Client: The target is a lysozyme inhibitor LprI family protein from Burkholderiales: MTLETAQCGAYSQAGMKYCLVMKVDESRVSLKKAEMNVIAVIKKWDEDNKYIRASQAMLAASNKEFVKYREAQCEFSASLSGGGAGNAHEMGRLACIAELNTRRVEQLRNAVSDLPLK

My starting minibinder is: DDELEFAEALYKSGRRLERSLEEELRSLDEWIDFFESSDGGDDEDVRAILEDLEDAREELQEWKKRLQDAAEELKEEIDELKREERRRRRR

Computed backbone of the complex, before any changes:
Amino acid sequence: MTLETAQCGAYSQAGMKYCLVMKVDESRVSLKKAEMNVIAVIKKWDEDNKYIRASQAMLAASNKEFVKYREAQCEFSASLSGGGAGNAHEMGRLACIAELNTRRVEQLRNAVSDLPLK
Amino acid sequence: DDELEFAEALYKSGRRLERSLEEELRSLDEWIDFFESSDGGDDEDVRAILEDLEDAREELQEWKKRLQDAAEELKEEIDELKREERRRRRR
Repeated sequence: MTLETAQCGAYSQAGMKYCLVMKVDESRVSLKKAEMNVIAVIKKWDEDNKYIRASQAMLAASNKEFVKYREAQCEFSASLSGGGAGNAHEMGRLACIAELNTRRVEQLRNAVSDLPLK
Repeated sequence: DDELEFAEALYKSGRRLERSLEEELRSLDEWIDFFESSDGGDDEDVRAILEDLEDAREELQEWKKRLQDAAEELKEEIDELKREERRRRRR
């Protein structure tokens, strides 16, 4: 357990909430940055614009499904807190979101790493 | 004192993240402008891309708001910790 993780859970309700919101927002920034990088890399793909735009649109479709998956998975993960305090449920949900965003970032980076560019 | 130091460090880190969120929102606006100016305005693919970018913008704006609200709560706690420390020193 890292110092930051222990601190999120150790001090106060406001500090814990802010730390969790911040971790989720960090993962959000990373995810949007990765998504926009995929758009930019596909724009440079050595192909006709028709296929470039089609692949960028497929990214959009994939992002939409990822959001649906993330919501469902993190509600499931949060539900494993049972009848515990509401904070435990929300913290579990937020941690799940941050983890899935981080995994998606890596997936997106790998997807275009070998694309032949113009 | 450890509690106060942690809270202040966390507050500063969150404010730095807030600036990063604003930068990403500007980047999203630039991509939206790019695709809105494209010759394929009626293109189904371009419309799908724009919808995704606009959804992303709304989402980041919402998370920025949550971060700001949480930052205000933490700032109030920092101020209270400082008041408590002043009371202890007067004794």

Consultant: Every structure and binding outcome here is predicted from modelled complexes, not measured.

Client: Claim: the G14Y/E77Q variant binds better than the starting design. Agree or disagree?

Consultant: Disagree; it is predicted to bind far worse. Originally, binder G14 grazes target Y18 and M22, and binder E77 hydrogen-bonds to target S12. The variant has no reliable pose. Tyrosine may not fit where glycine sits, though this pair cannot isolate the cause.

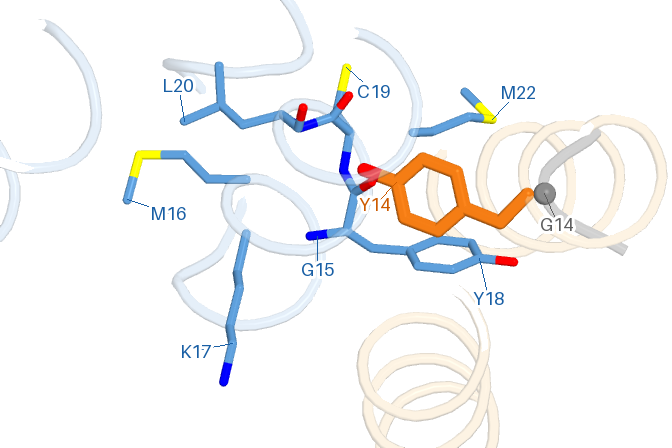
G14Y laid onto the earlier pose near target Y18 and M22, with the old side chain gray, the new one orange and target residues blue. Throughout, dashed lines are the polar contacts of just the one model drawn; a bond that most other predictions lack is treated as absent in the text.

Client: Would dropping E77W mean missing a better binder?

Consultant: No, predicted binding is about the same. This second-helix position trades its hydrogen bond with target S12 for packing on target G15, so the bond seems dispensable.

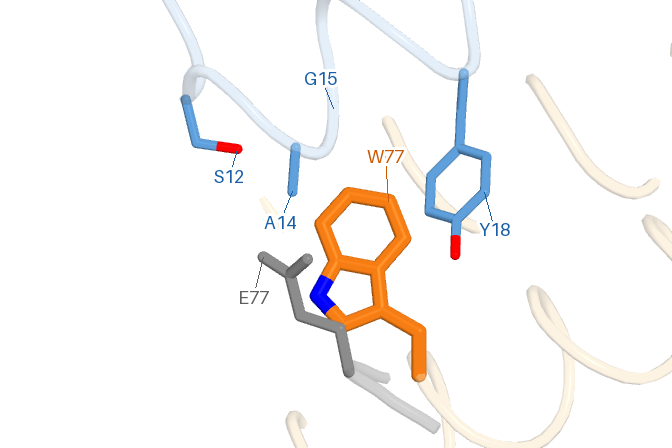
E77W beside target S12 and G15.

Client: I'm thinking about L74F. Worth it?

Consultant: Not for binding; no real difference is expected. The second-helix leucine rests on target Y18. Phenylalanine also reaches target A14 and G15, but some first-helix contacts disappear, possibly offsetting that.

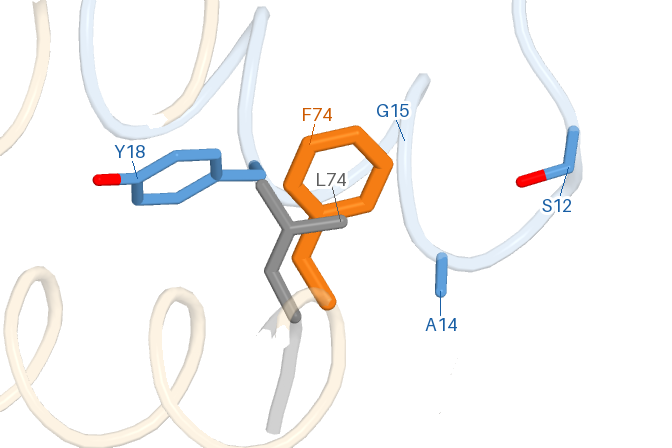
L74F beside target A14, G15 and Y18.

Client: Is E24Q worth synthesizing for tighter binding?

Consultant: Probably not; modelled binding looks unchanged. This first-helix side chain loses its charge and moves from target V29 and K33 to K33 and M36, apparently an even trade.

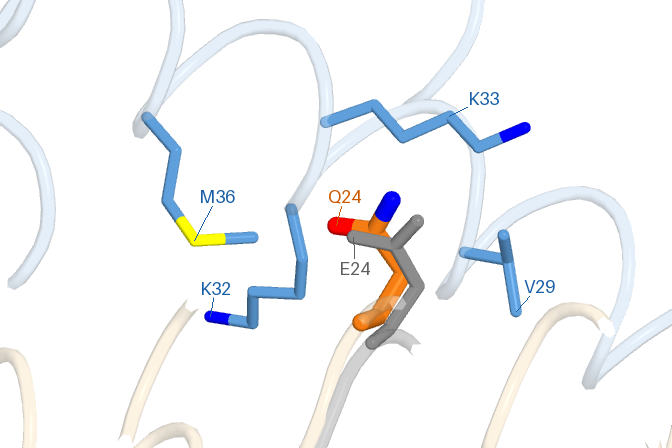
E24Q near target V29, K33 and M36.

Client: What does A71F do to predicted affinity?

Consultant: Predicted affinity falls. The second-helix alanine sits against target Y18, whereas phenylalanine finds no lasting contact, and binder L10 loses target C19. The ring is probably too large for this spot.

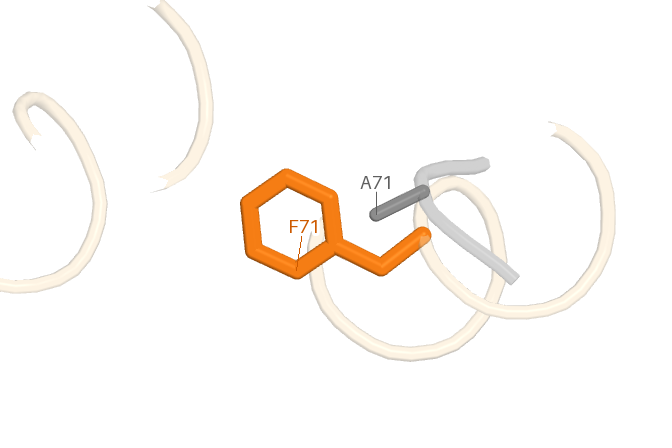
A71F, with the old binder laid onto the new pose and no target residue close enough to draw.

Client: Claim: L21M/A56E beats the incumbent, still the starting design. Agree or disagree?

Consultant: Agree; it is predicted to bind better and becomes the incumbent. In the first helix, position 21 keeps target D25 but loses V29. In the second, glutamate lies against target K32 as alanine does, now offering an opposite charge. The pose shifts: binder E24 forms a salt bridge with target R28, binder W63 reaches target I97 and binder L74 reaches target A14, while some first-helix packing goes. Neither change can take the credit alone.

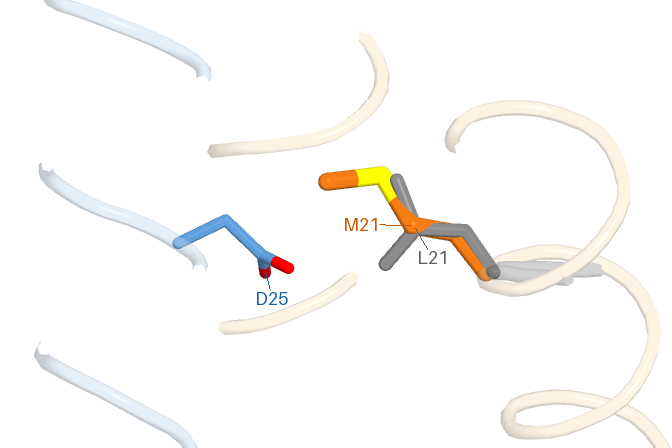
L21M beside target D25, with the old binder laid onto the new pose.

Client: I'm tempted to drop R66A. Would I miss a better binder?

Consultant: Yes, keep it; predicted binding improves, and it joins the incumbent. The second-helix arginine forms a salt bridge with target E90 but sits near positive target R93. Alanine only brushes target V21, and binder E56 gains a salt bridge with target K32. Relief from repulsion, along with that new pairing, may outweigh the lost bridge.

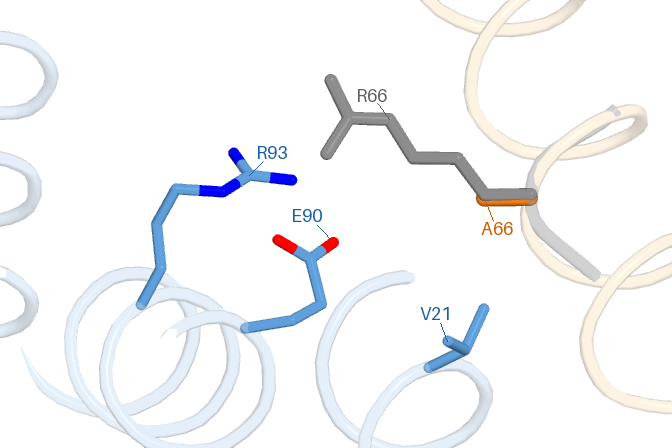
R66A near target V21, E90 and R93.

Client: Is R15H/E59F worth a try?

Consultant: Probably not; binding is predicted to fall sharply. First-helix position 15 keeps its backbone hydrogen bond with target Y18. Second-helix E59 lies against target R28 and forms a salt bridge with target R70, while phenylalanine merely grazes R70. Losing that acid is a plausible cause, but the histidine may contribute.

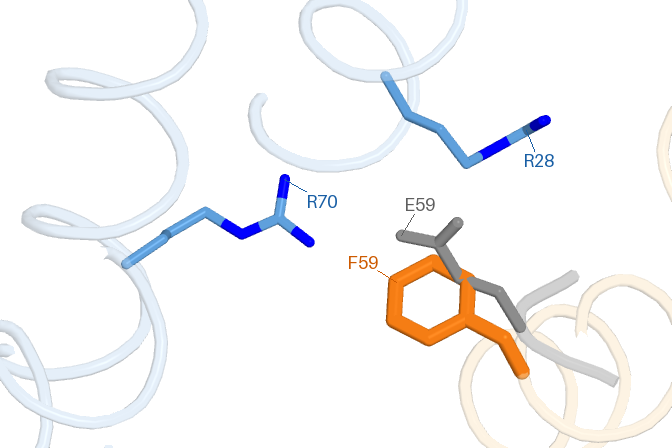
E59F beside target R28 and R70.

Client: Should I synthesize the binder's Y11F variant if I want tighter binding?

Consultant: Probably not; predicted binding looks unchanged. A backbone hydrogen bond between this first-helix residue and target Y18 gives way to a glancing contact, at no evident cost.

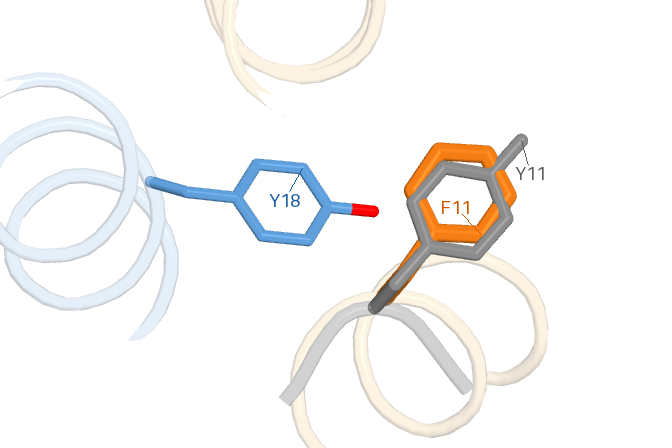
Binder Y11F beside target Y18.

Client: Describe the effect of F6M/W63T on predicted affinity.

Consultant: Predicted affinity holds steady. Second-helix W63 covers target V24, L94 and I97, while threonine just skims target V21 and D25. First-helix position 6 goes from brushing target Y11 to packing against it and target A10. Other gains, including a salt bridge from binder D52 to target K64, may help compensate for the missing ring.

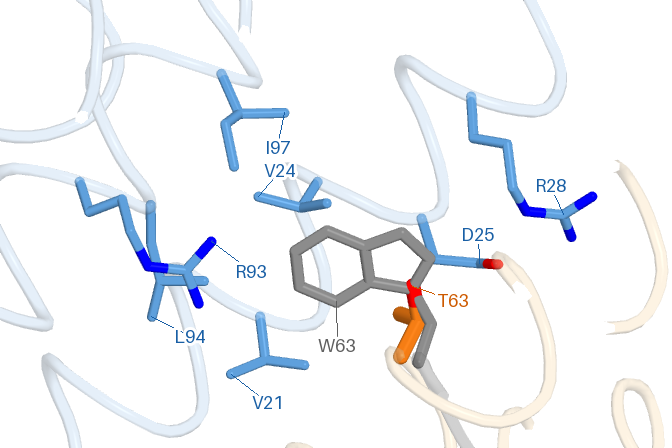
W63T near target V21, V24, D25, L94 and I97.

Client: Claim: E59L binds better than the incumbent. Agree or disagree?

Consultant: Disagree; it is predicted to bind worse. Leucine preserves the packing against target R28 but loses the salt bridge to target R70. As with phenylalanine here, the inference is that these arginines prefer a negative partner to a hydrophobic one.

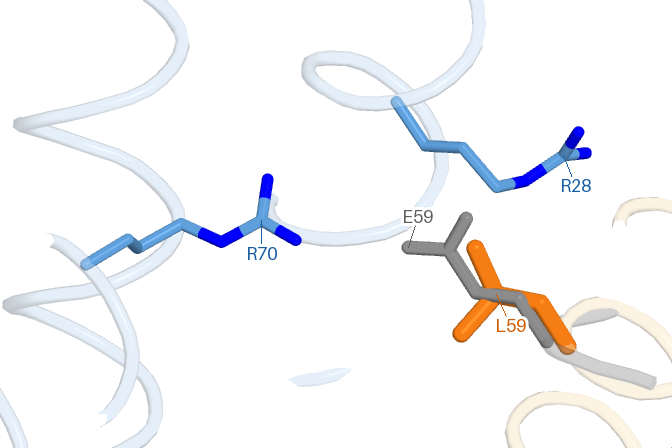
E59L beside target R28 and R70.

Client: If I leave G14L off the panel, do I miss a better binder?

Consultant: No, drop it; predicted binding declines steeply. Glycine's light contact with target Y18 and M22 gives way to a complex that cannot be placed confidently. Together with the tyrosine variant, this suggests the first helix passes too close to the target here to allow bulk.

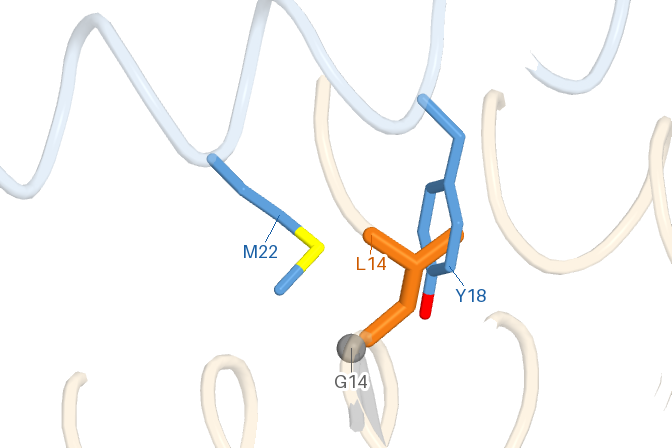
G14L laid onto the earlier pose beside target Y18 and M22.

Client: I'm considering L74Y/E77D. Worth it?

Consultant: Not for binding, which is expected to stay level. Tyrosine keeps leucine's contacts with target A14 and Y18 and adds G15, while the shorter acid still hydrogen-bonds to target S12. Position 74 again seems to accept a ring without benefit.

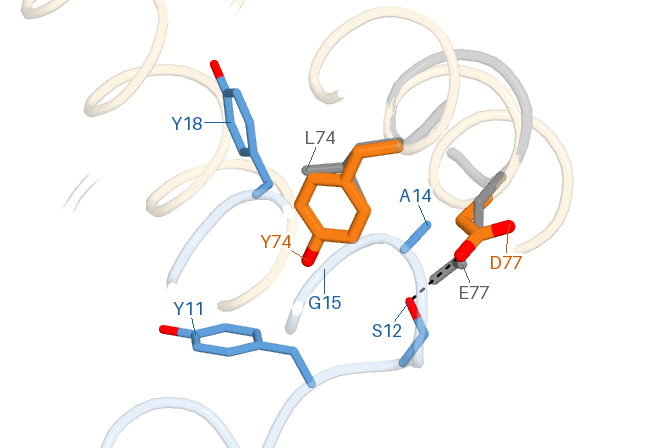
L74Y/E77D near target S12, A14, G15 and Y18.

Client: Is F6V/E73Q worth making for tighter binding?

Consultant: Probably not; computed binding is about equal. Valine settles against target Y11, which phenylalanine only grazes. Second-helix position 73 gives up its salt bridge with target K17 for faint contact with K17 and A14. The effects may cancel, or both may be small.

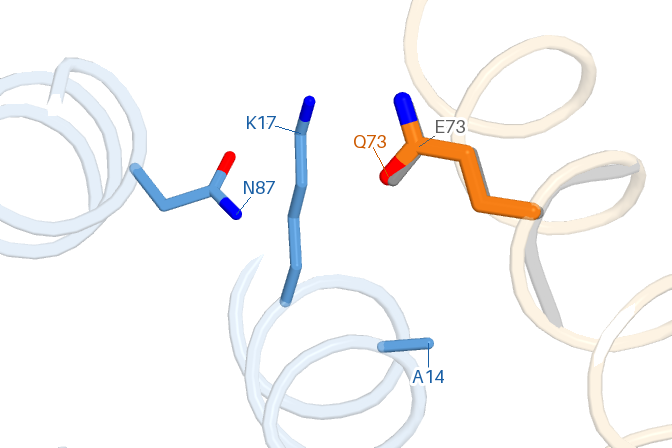
E73Q near target A14, K17 and N87.

Client: How does predicted affinity respond to L67P?

Consultant: Predicted affinity falls a long way. Leucine nestles against target Y18 and V21, whereas proline scarcely reaches target M22 and D25. The pose shifts, separating binder R15, E24 and W63 from target Y18, R28 and V24, respectively, despite some new first-helix contacts. Proline lacks the backbone hydrogen that helices rely on, so it probably distorts the second helix as well as removing packing.

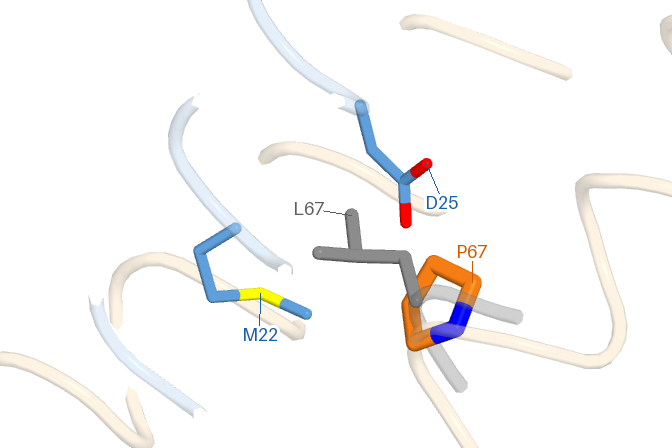
L67P near target M22 and D25, with the old binder laid onto the new pose.

Client: Claim: G40K improves on the incumbent. Agree or disagree?

Consultant: Disagree; predicted binding is about equal. Neither glycine nor lysine holds a target contact from this binder loop, which probably explains the indifference.

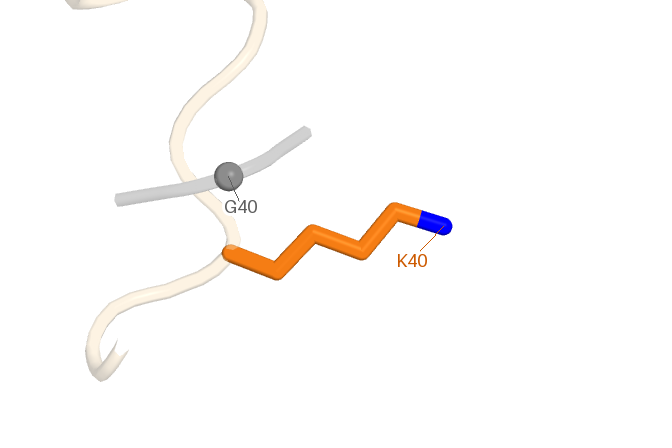
G40K, with no target residue close enough to draw.

Client: Would skipping W63M cost me a better binder?

Consultant: No, skip it; predicted binding declines. Methionine keeps target V24 and adds D25 but loses L94 and I97, hydrophobic residues that tryptophan's broad ring reaches. That loss may go uncompensated here, unlike in F6M/W63T, though the contacts don't settle why the two differ.

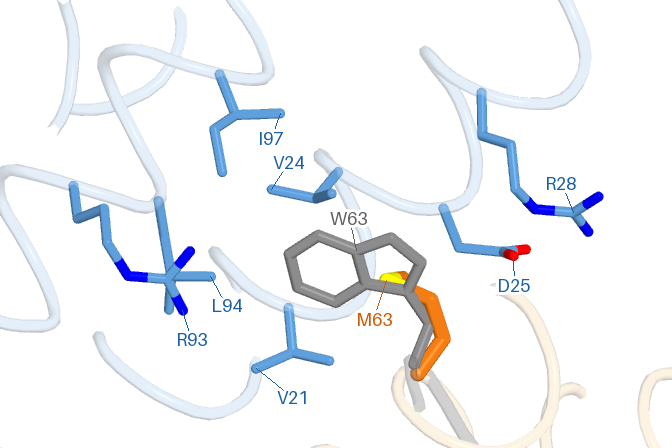
W63M near target V24, D25, L94 and I97.

Client: Which design comes out best overall?

Consultant: The one carrying L21M/A56E/R66A, with a confidently modelled interface and far better predicted binding than the start: DDELEFAEALYKSGRRLERSMEEELRSLDEWIDFFESSDGGDDEDVRAILEDLEDEREELQEWKKALQDAAEELKEEIDELKREERRRRRR

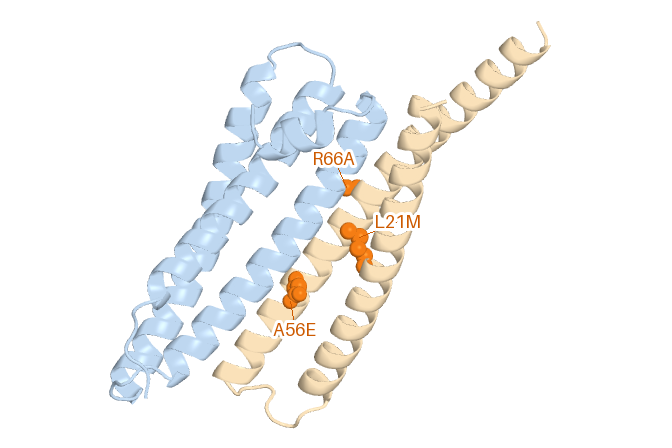
The whole final complex, with the target pale blue, the binder pale orange and L21M/A56E/R66A as orange spheres.

Client: So what does this target want from a binder?

Consultant: The predictions favor hydrophobic packing around target Y18, supplied by binder L10, L67, A70, A71 and L74, with positions 14 and 71 kept small. Binder L17 and M21 lie against target D25. Binder W63 spans target V24, L94 and I97 and is preferred to methionine, although threonine is tolerated alongside F6M.

They also favor acids facing the target's basic residues: binder E59 with target R70 has the clearest support, accompanied by binder E56 with target K32 and binder E24 with target R28. Near target R93, alanine suits binder position 66 better than arginine. The polar contacts of binder E73 and E77 look negotiable.

For predicted binding, avoid bulk at binder positions 14 and 71, a hydrophobic replacement at 59 and proline at 67.